# Fitting a helical minibinder to a phytocyanin surface

How do you grip a surface that mixes oily rings, polar amides and charged lysines? A binder must cover the greasy parts without leaving the polar groups short of partners. That was the problem posed by this phytocyanin domain-containing protein from Jatropha curcas.

The target sequence: MAWNLTVGAPNGGWNSKTQLQAWANSKFILVGDNLIFVYEPSEDNVLQVSKEDFYACESKNPIQAHNKSPTAINLPTLGLIYFISGKPGRCNQGVKVWINVLKPPLL

The starting binder, 71 residues long: QEEEENEPSRAEVLKSFSREQLIEILKQVLDQLKVLKDEMKKDGKVDKDEEAQYSYNMNLAMQIVELLASQ

Computed backbone of the complex, before any changes:
Amino acid sequence: MAWNLTVGAPNGGWNSKTQLQAWANSKFILVGDNLIFVYEPSEDNVLQVSKEDFYACESKNPIQAHNKSPTAINLPTLGLIYFISGKPGRCNQGVKVWINVLKPPLL
Amino acid sequence: QEEEENEPSRAEVLKSFSREQLIEILKQVLDQLKVLKDEMKKDGKVDKDEEAQYSYNMNLAMQIVELLASQ
């Protein structure tokens, strides 16, 4: 059974006032789970990016782009996955998060 | 009083696994720690984001070990 994990919840969301990486580090995230991003589309969007673009806050060549809130993203593979807001200045203001996705244990 | 529809914490999820499931997860985390350590050494320079990823996995591994030891 997959979990729906709302980014930044319960005390925050996808914005610059939420300690997003602290939220992510407090979670146990598995292949098949969904990430739910809730935000004001006028202020932010959700871009899946490469590791390099995440650290550079580069938004020109995202792996995937989403601009409708809520954004629900299924996590189909294990490993590190990187998300930023592509709105001007937002990634540098902290609207970014990486997650480590693990393989579910055998039944 | 409690909202039960909310997602469980990491501790709650881990407590729901059997001993054998916890061991399987621990192996994945240890493998990831090895990968991260090798990547940090390749650059010859460790940045704070790589340290944060390593620290996350170390914390998770320790939590799993503590659960296994408490059984």

All structures and binding effects here came from computation, not experiment. A script chose the changes, and each variant was compared with the best so far, which I'll call the working design. Changed residues always belong to the binder, and their contact partners to the target.

## 1. R10Y/V13I

Let's begin in the binder's second helix. Arg10 hydrogen-bonded to the backbone of the target's Asn25 and lay against Lys27 and Phe28, while Val13 also touched Phe28. Predicted affinity fell. No reliable pose emerged, but tyrosine probably could not replace arginine's long, flexible hydrogen-bond donor.

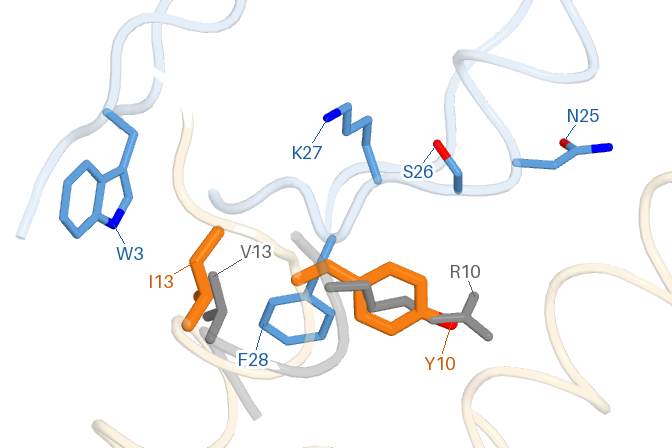
R10Y/V13I near the target's Asn25, Lys27 and Phe28, with old side chains gray, new ones orange and target residues blue. Throughout, dashed lines are the polar contacts of just the one model drawn; the text counts only contacts that most of the models share.

## 2. L14A/Q53T

Leu14 rested on the target's Phe28. Gln53, in the fourth helix, hydrogen-bonded to Tyr55 and touched Leu80 and Trp98. The predicted loss was large, and the binder's placement became uncertain. Both replacements were shorter, so either may have fallen short of its partners.

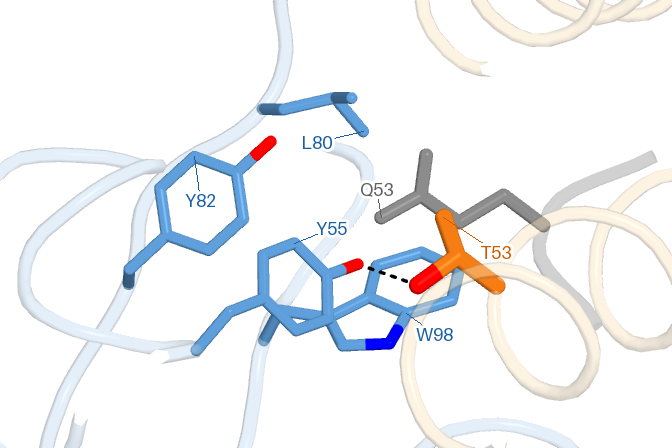
Q53T beside the target's Tyr55, Leu80, Tyr82 and Trp98.

## 3. R10D/A52I

Here Arg10 gave up its place along the target's Asn25 to Phe28, and Ala52, which only grazed Trp98, grew larger. This was expected to be a weaker binder. There was no trustworthy pose to inspect, though aspartate cannot donate arginine's hydrogen bond to a backbone carbonyl.

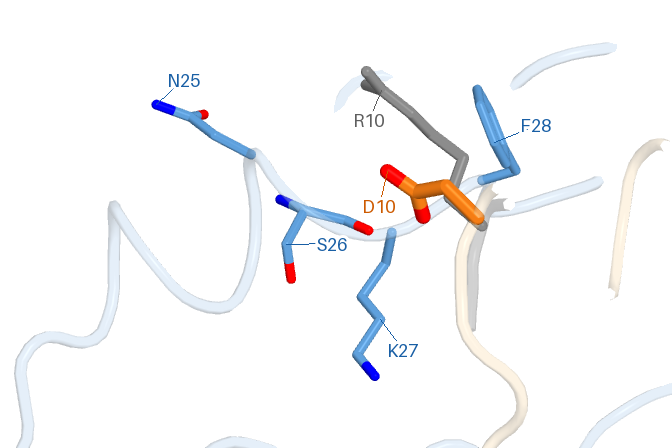
R10D near the target's Asn25, Ser26, Lys27 and Phe28.

## 4. Y56L/L60A

In the fourth helix, Tyr56 lay against the target's Asn25, Trp98 and Asn100, and Leu60 against Phe28. Shrinking both was predicted to be damaging. The complex could not be modelled with confidence, so lost nonpolar surface is only a plausible explanation.

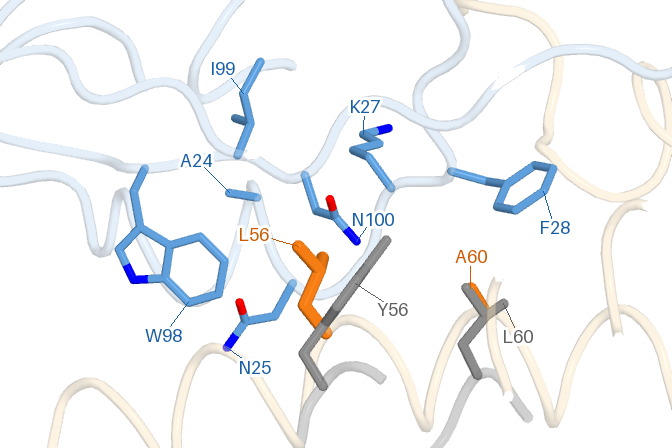
Y56L/L60A with the target's Asn25, Phe28, Trp98 and Asn100.

## 5. Q21V/Q28D

Now to the third helix. Gln21 touched the target's Pro105 and hydrogen-bonded to the Leu106 backbone; Gln28 touched Leu102 and Lys103, bonding to the latter's backbone. Predicted affinity fell, with no dependable pose. Neither valine nor aspartate has a side-chain amide, which may have left that exposed backbone unpartnered.

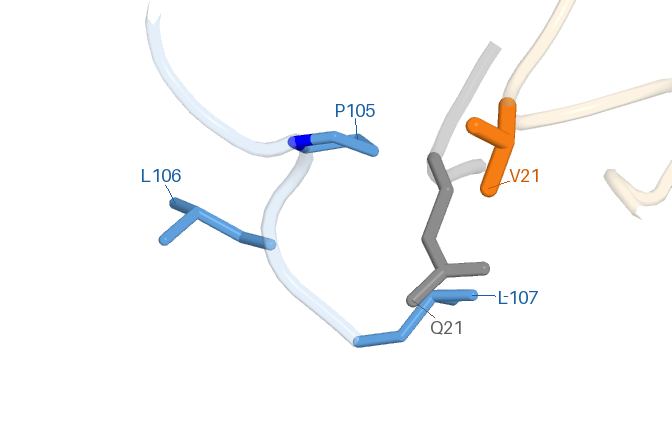
Q21V beside the target's Pro105, Leu106 and Leu107.

## 6. E24R/V29A

Glu24 lay along the target's Pro105 and Leu106 and hydrogen-bonded to the Leu106 backbone, whereas Val29 just brushed Leu102. The result was a large predicted loss, and the binding mode was unresolved. Arginine cannot accept a hydrogen bond as glutamate does, and trimming Val29 might also have loosened the binder's fold.

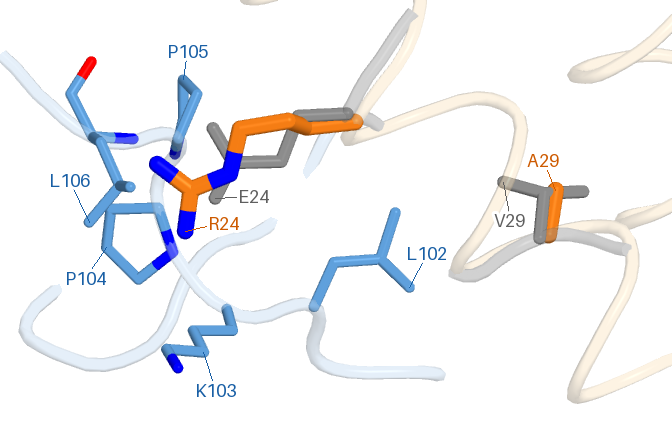
E24R/V29A laid onto the earlier design's pose, near the target's Leu102, Pro105 and Leu106.

## 7. Q32E/Y56L

Gln32 hardly reached the target's Leu80 and Asn100, while Tyr56 covered Asn25, Trp98 and Asn100. The pair was predicted to be tolerated, with no clear gain, and was not kept. Leu56 still touched Asn25 and Trp98, and Glu32 hydrogen-bonded to Asn100. Perhaps one change offset the other, or perhaps L60A had been the costlier part of variant 4.

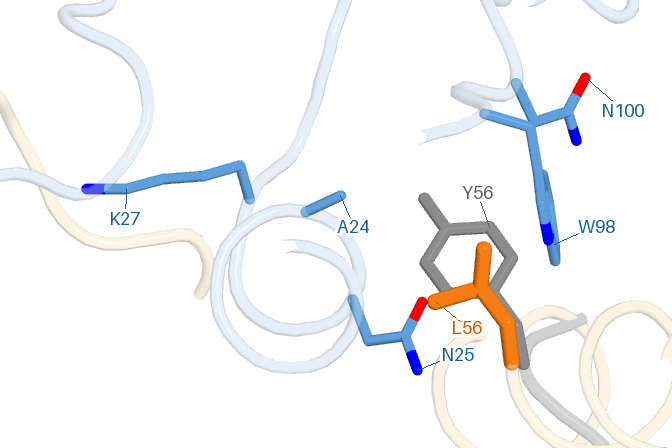
Y56L among the target's Asn25, Lys27, Trp98 and Asn100.

## 8. R10F/V13I

We return to Arg10, bonded to the target's Asn25 backbone, and Val13, resting on Phe28. Predicted affinity fell sharply, without a credible pose. An aromatic neighbour for Phe28 sounds attractive, but phenylalanine's ring offers no hydrogen-bond donor. As in variant 1, V13I may have shared the blame.

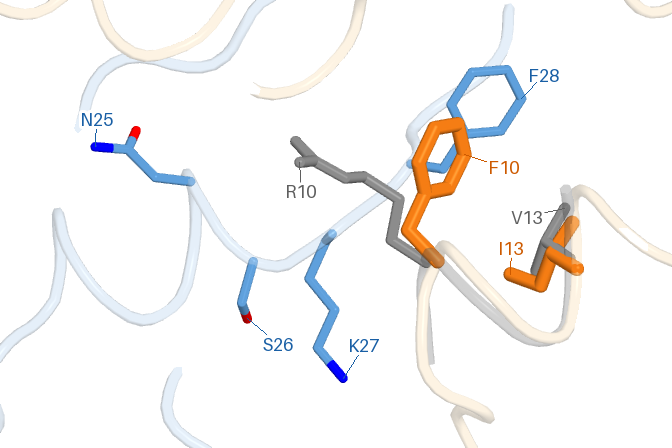
R10F/V13I laid onto the earlier design's pose, near the target's Asn25, Lys27 and Phe28.

## 9. E50S/Q53E

Glu50 formed a salt bridge with the target's Lys51, and Gln53 hydrogen-bonded to Tyr55 while touching Leu80 and Trp98. Predicted affinity rose, and this became the working design.

Notice how the negative charge moved along the helix. Glu53 took over the salt bridge to Lys51, kept glutamine's contacts, and added a hydrogen bond and packing with Tyr82. Ser50 hydrogen-bonded to Lys51. A carboxylate probably suited this cluster because lysine and both tyrosines can donate to it, although the two changes were not tested apart.

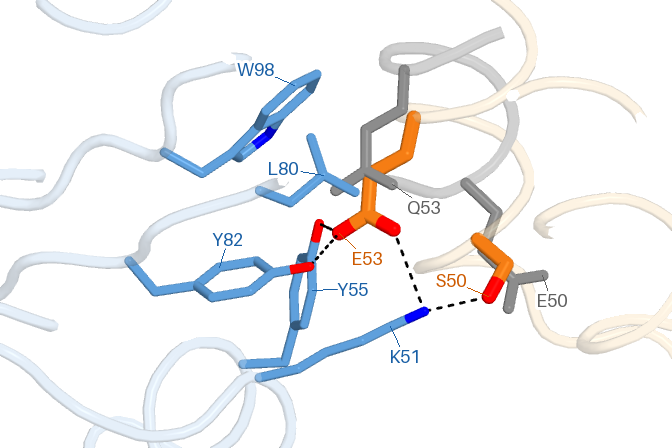
E50S/Q53E with the target's Lys51, Tyr55, Tyr82 and Trp98.

## 10. P8A/A52L

Pro8, in a binder loop, sat against the target's Trp3, and Ala52 skimmed Trp98. Predicted affinity was essentially unchanged, so the working design stayed. The loop apparently traded one grip for another. Ala8 bonded through its backbone to Lys27, and the binder's Asn6 took over Trp3. Its Glu5 bonded to Thr6, while Glu7 let go of Leu5, Thr6 and Lys27. Leu52 found no lasting partner.

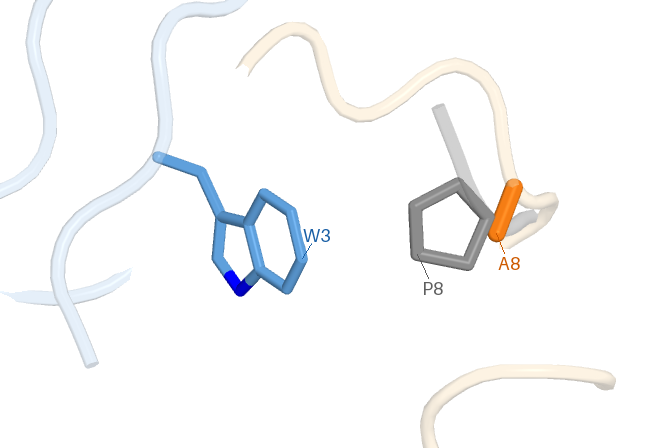
P8A beside the target's Trp3.

## 11. E24K/S50A

Glu24 touched the target's Pro105 and bonded to the Leu106 backbone; Ser50 bonded to Lys51. This variant was expected to bind more weakly. Lys24 made only glancing contact with Pro105 and Leu106, and Ala50 with Tyr55. Both hydrogen bonds disappeared, as did one from the binder's Gln32 to Asn100, which together could account for the loss.

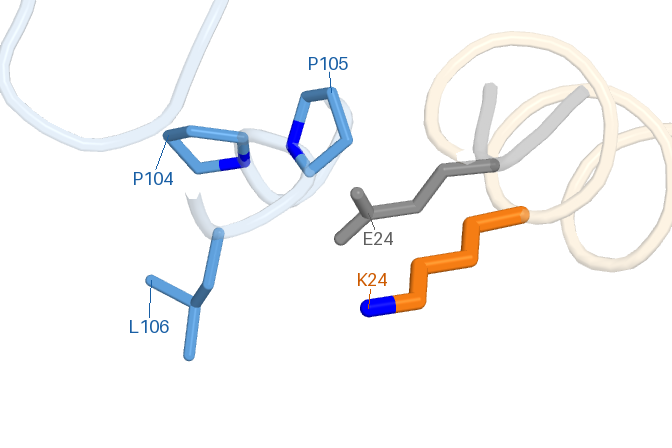
E24K beside the target's Pro104, Pro105 and Leu106.

## 12. F17P/E53K

Phe17, in a binder loop, spanned the target's Phe28 and Pro105, and Glu53 engaged Lys51, Tyr55 and Tyr82. These changes were predicted to be severely damaging, and no convincing pose remained. Either could have been responsible: proline removed a large ring and constrained the backbone, while lysine brought positive charge toward Lys51.

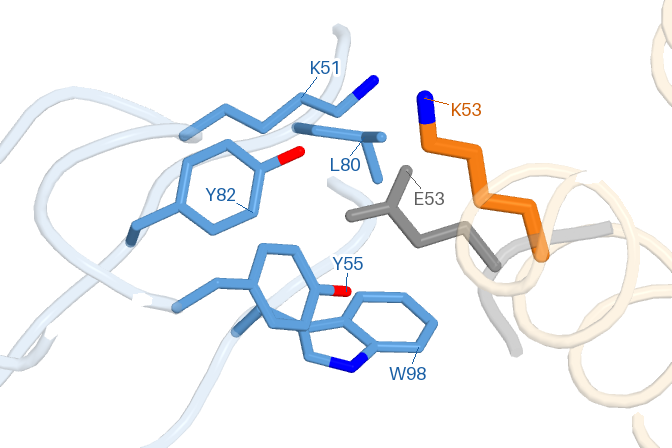
E53K with the target's Lys51, Tyr55, Tyr82 and Trp98.

## 13. I25L/S50R

Ile25 nestled against the target's Phe28 and Pro105, and Ser50 bonded to Lys51. The outcome was a predicted loss. Leu25 kept both contacts and added Leu102, but Arg50 crowded against the like-charged Lys51, and the binder's Gln32 lost its bond to Asn100. Repulsion seems the likelier cause.

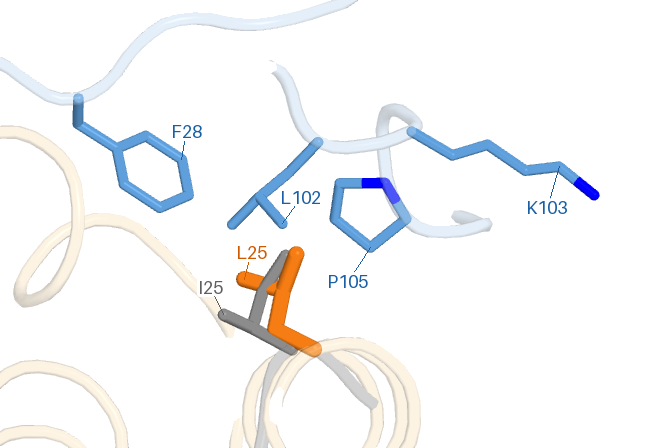
I25L among the target's Phe28, Leu102 and Pro105.

## 14. E3Q/N57F

Glu3, in the first helix, had no persistent contact with the target, while Asn57, in the fourth, hydrogen-bonded to Asn100. Predicted affinity rose substantially, and both changes entered the working design.

Phe57 lay against Leu80 and Asn100, while Gln3 remained unengaged. That points to the ring covering nonpolar surface, though no variant isolated it. The gain came despite losing polar links: position 57's own hydrogen bond, the binder's Gln32 to Asn100, and its Glu39 and Ser50 to Lys51.

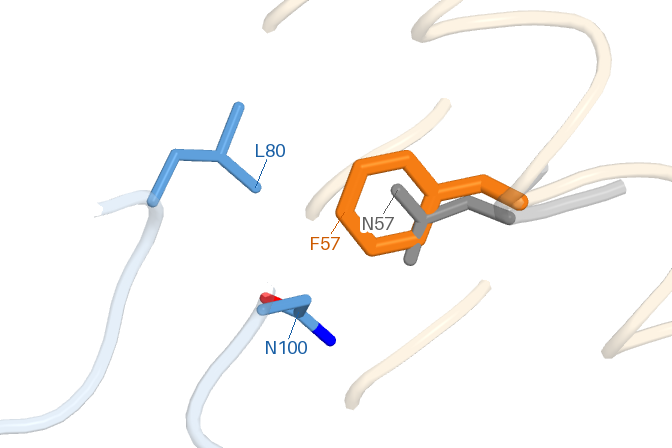
N57F beside the target's Leu80 and Asn100.

## 15. E24Q/I25T

Glu24 held the target's Pro105 and Leu106, and Ile25 touched Phe28 and Pro105. The changes were predicted to be tolerated but brought no advantage, and were set aside. Gln24 preserved the packing and the bond to the Leu106 backbone, suggesting that accepting a hydrogen bond mattered more than charge. Thr25 kept only Phe28, while the binder's Gln32 regained Asn100.

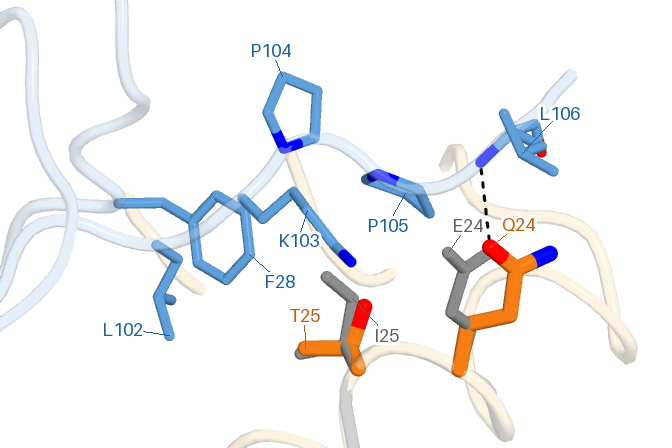
E24Q/I25T near the target's Phe28, Pro105 and Leu106.

## 16. V13A/L60A

Val13 rested on the target's Phe28; Leu60, by now, only brushed Leu102. This was expected to be a much weaker binder. Ala13 still touched Phe28, Ala60 made no stable contact, and the binder's Glu7 lost its bond to the Thr6 backbone. Those modest shifts hardly explain so large a drop; the larger side chains may have supported the binder's own fold.

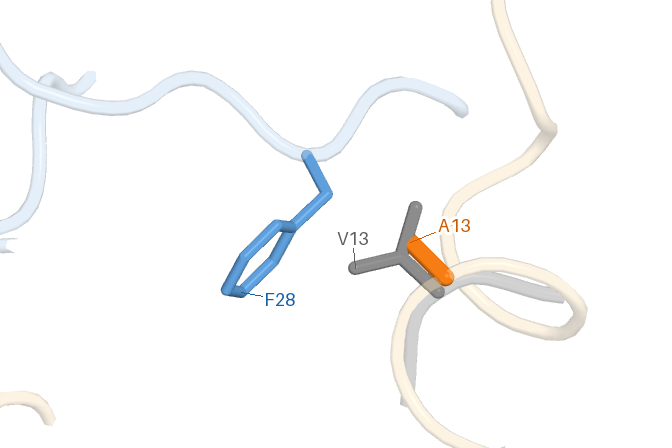
V13A beside the target's Phe28.

## 17. R10Y/A52I

Arg10 bonded to the target's Asn25 backbone, made a backbone-to-backbone bond with Ser26, and touched Lys27 and Phe28. Ala52 was at the fringe of Trp98. Predicted affinity fell steeply.

Tyr10 lay along Asn25 to Phe28 but made neither hydrogen bond, and Ile52 merely grazed Tyr55 and Trp98. The binder's Glu7 lost its bond to Thr6, although Glu39 and Ser50 recovered Lys51. Packing alone apparently could not replace arginine's anchoring, consistent with the earlier variants at position 10.

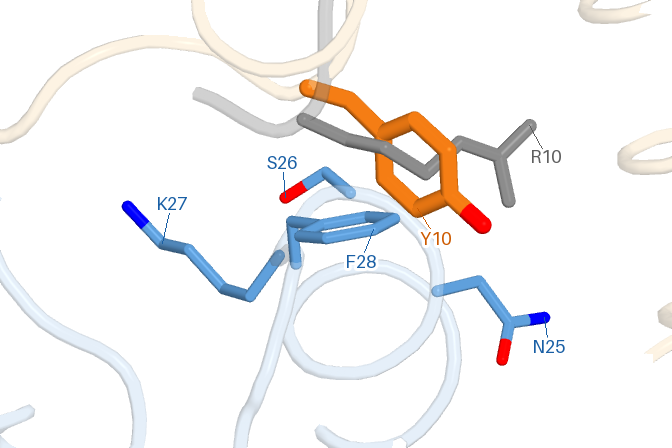
R10Y along the target's Asn25, Ser26, Lys27 and Phe28.

## 18. E24Q/E53N

Glu24 bonded to the target's Leu106 backbone, and Glu53 paired with Lys51 amid Tyr55, Tyr82, Leu80 and Trp98. A predicted loss followed. Gln24 again kept its contacts. Asn53 still hydrogen-bonded to both tyrosines but lost its packing against them and the salt bridge, and Ser50's renewed bond to Lys51 did not make up the difference. Since variant 15 tolerated E24Q, the shorter, neutral Asn53 was the likelier cause.

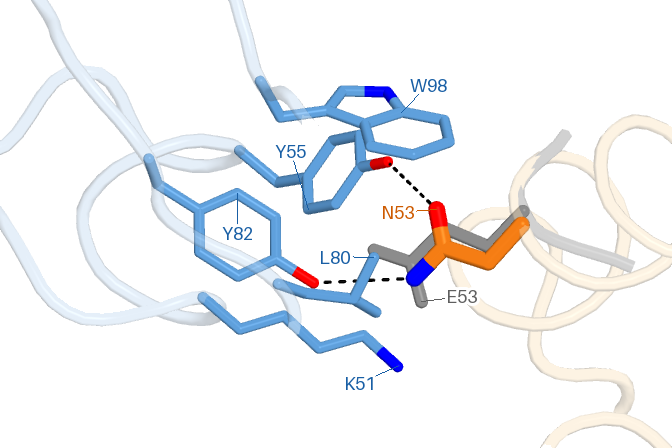
E53N with the target's Lys51, Tyr55, Tyr82 and Trp98.

## What this target wants

The best design was variant 14, carrying E3Q/E50S/Q53E/N57F. It had a confidently modelled interface and was predicted to bind far more strongly than the start.

The final sequence: QEQEENEPSRAEVLKSFSREQLIEILKQVLDQLKVLKDEMKKDGKVDKDSEAEYSYFMNLAMQIVELLASQ

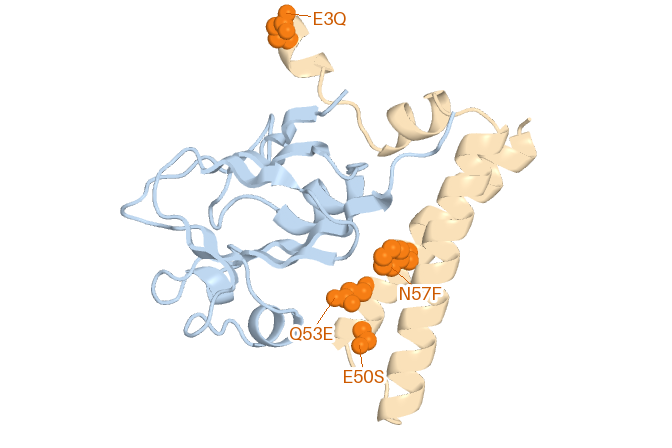
The whole final complex, with the target pale blue, the binder pale orange and the side chains that differ from the start as orange spheres.

So what should you take away, remembering that changes always came in pairs? In the binder's fourth helix, the predictions favored glutamate at 53, long and charged enough to join the target's Lys51, Tyr55 and Tyr82. They favored phenylalanine at 57, over Leu80 and Asn100, with tyrosine or possibly leucine at 56 against Trp98.

Around the target's Phe28, they favored keeping the binder's nonpolar Val13, Leu14 and Phe17, with Leu60 nearby and some latitude at 25. Along the target's exposed backbone, they favored arginine at 10, glutamate or glutamine at 24, and the original glutamines at 21 and 28. The loop around position 8 seemed adaptable, and extra bulk at 52 showed no benefit.

The predictions argued against positive charge at binder positions 24, 50 and 53, against replacing Arg10 with a ring or an acid, and against trimming the nonpolar side chains at 13, 14 and 60 to alanine.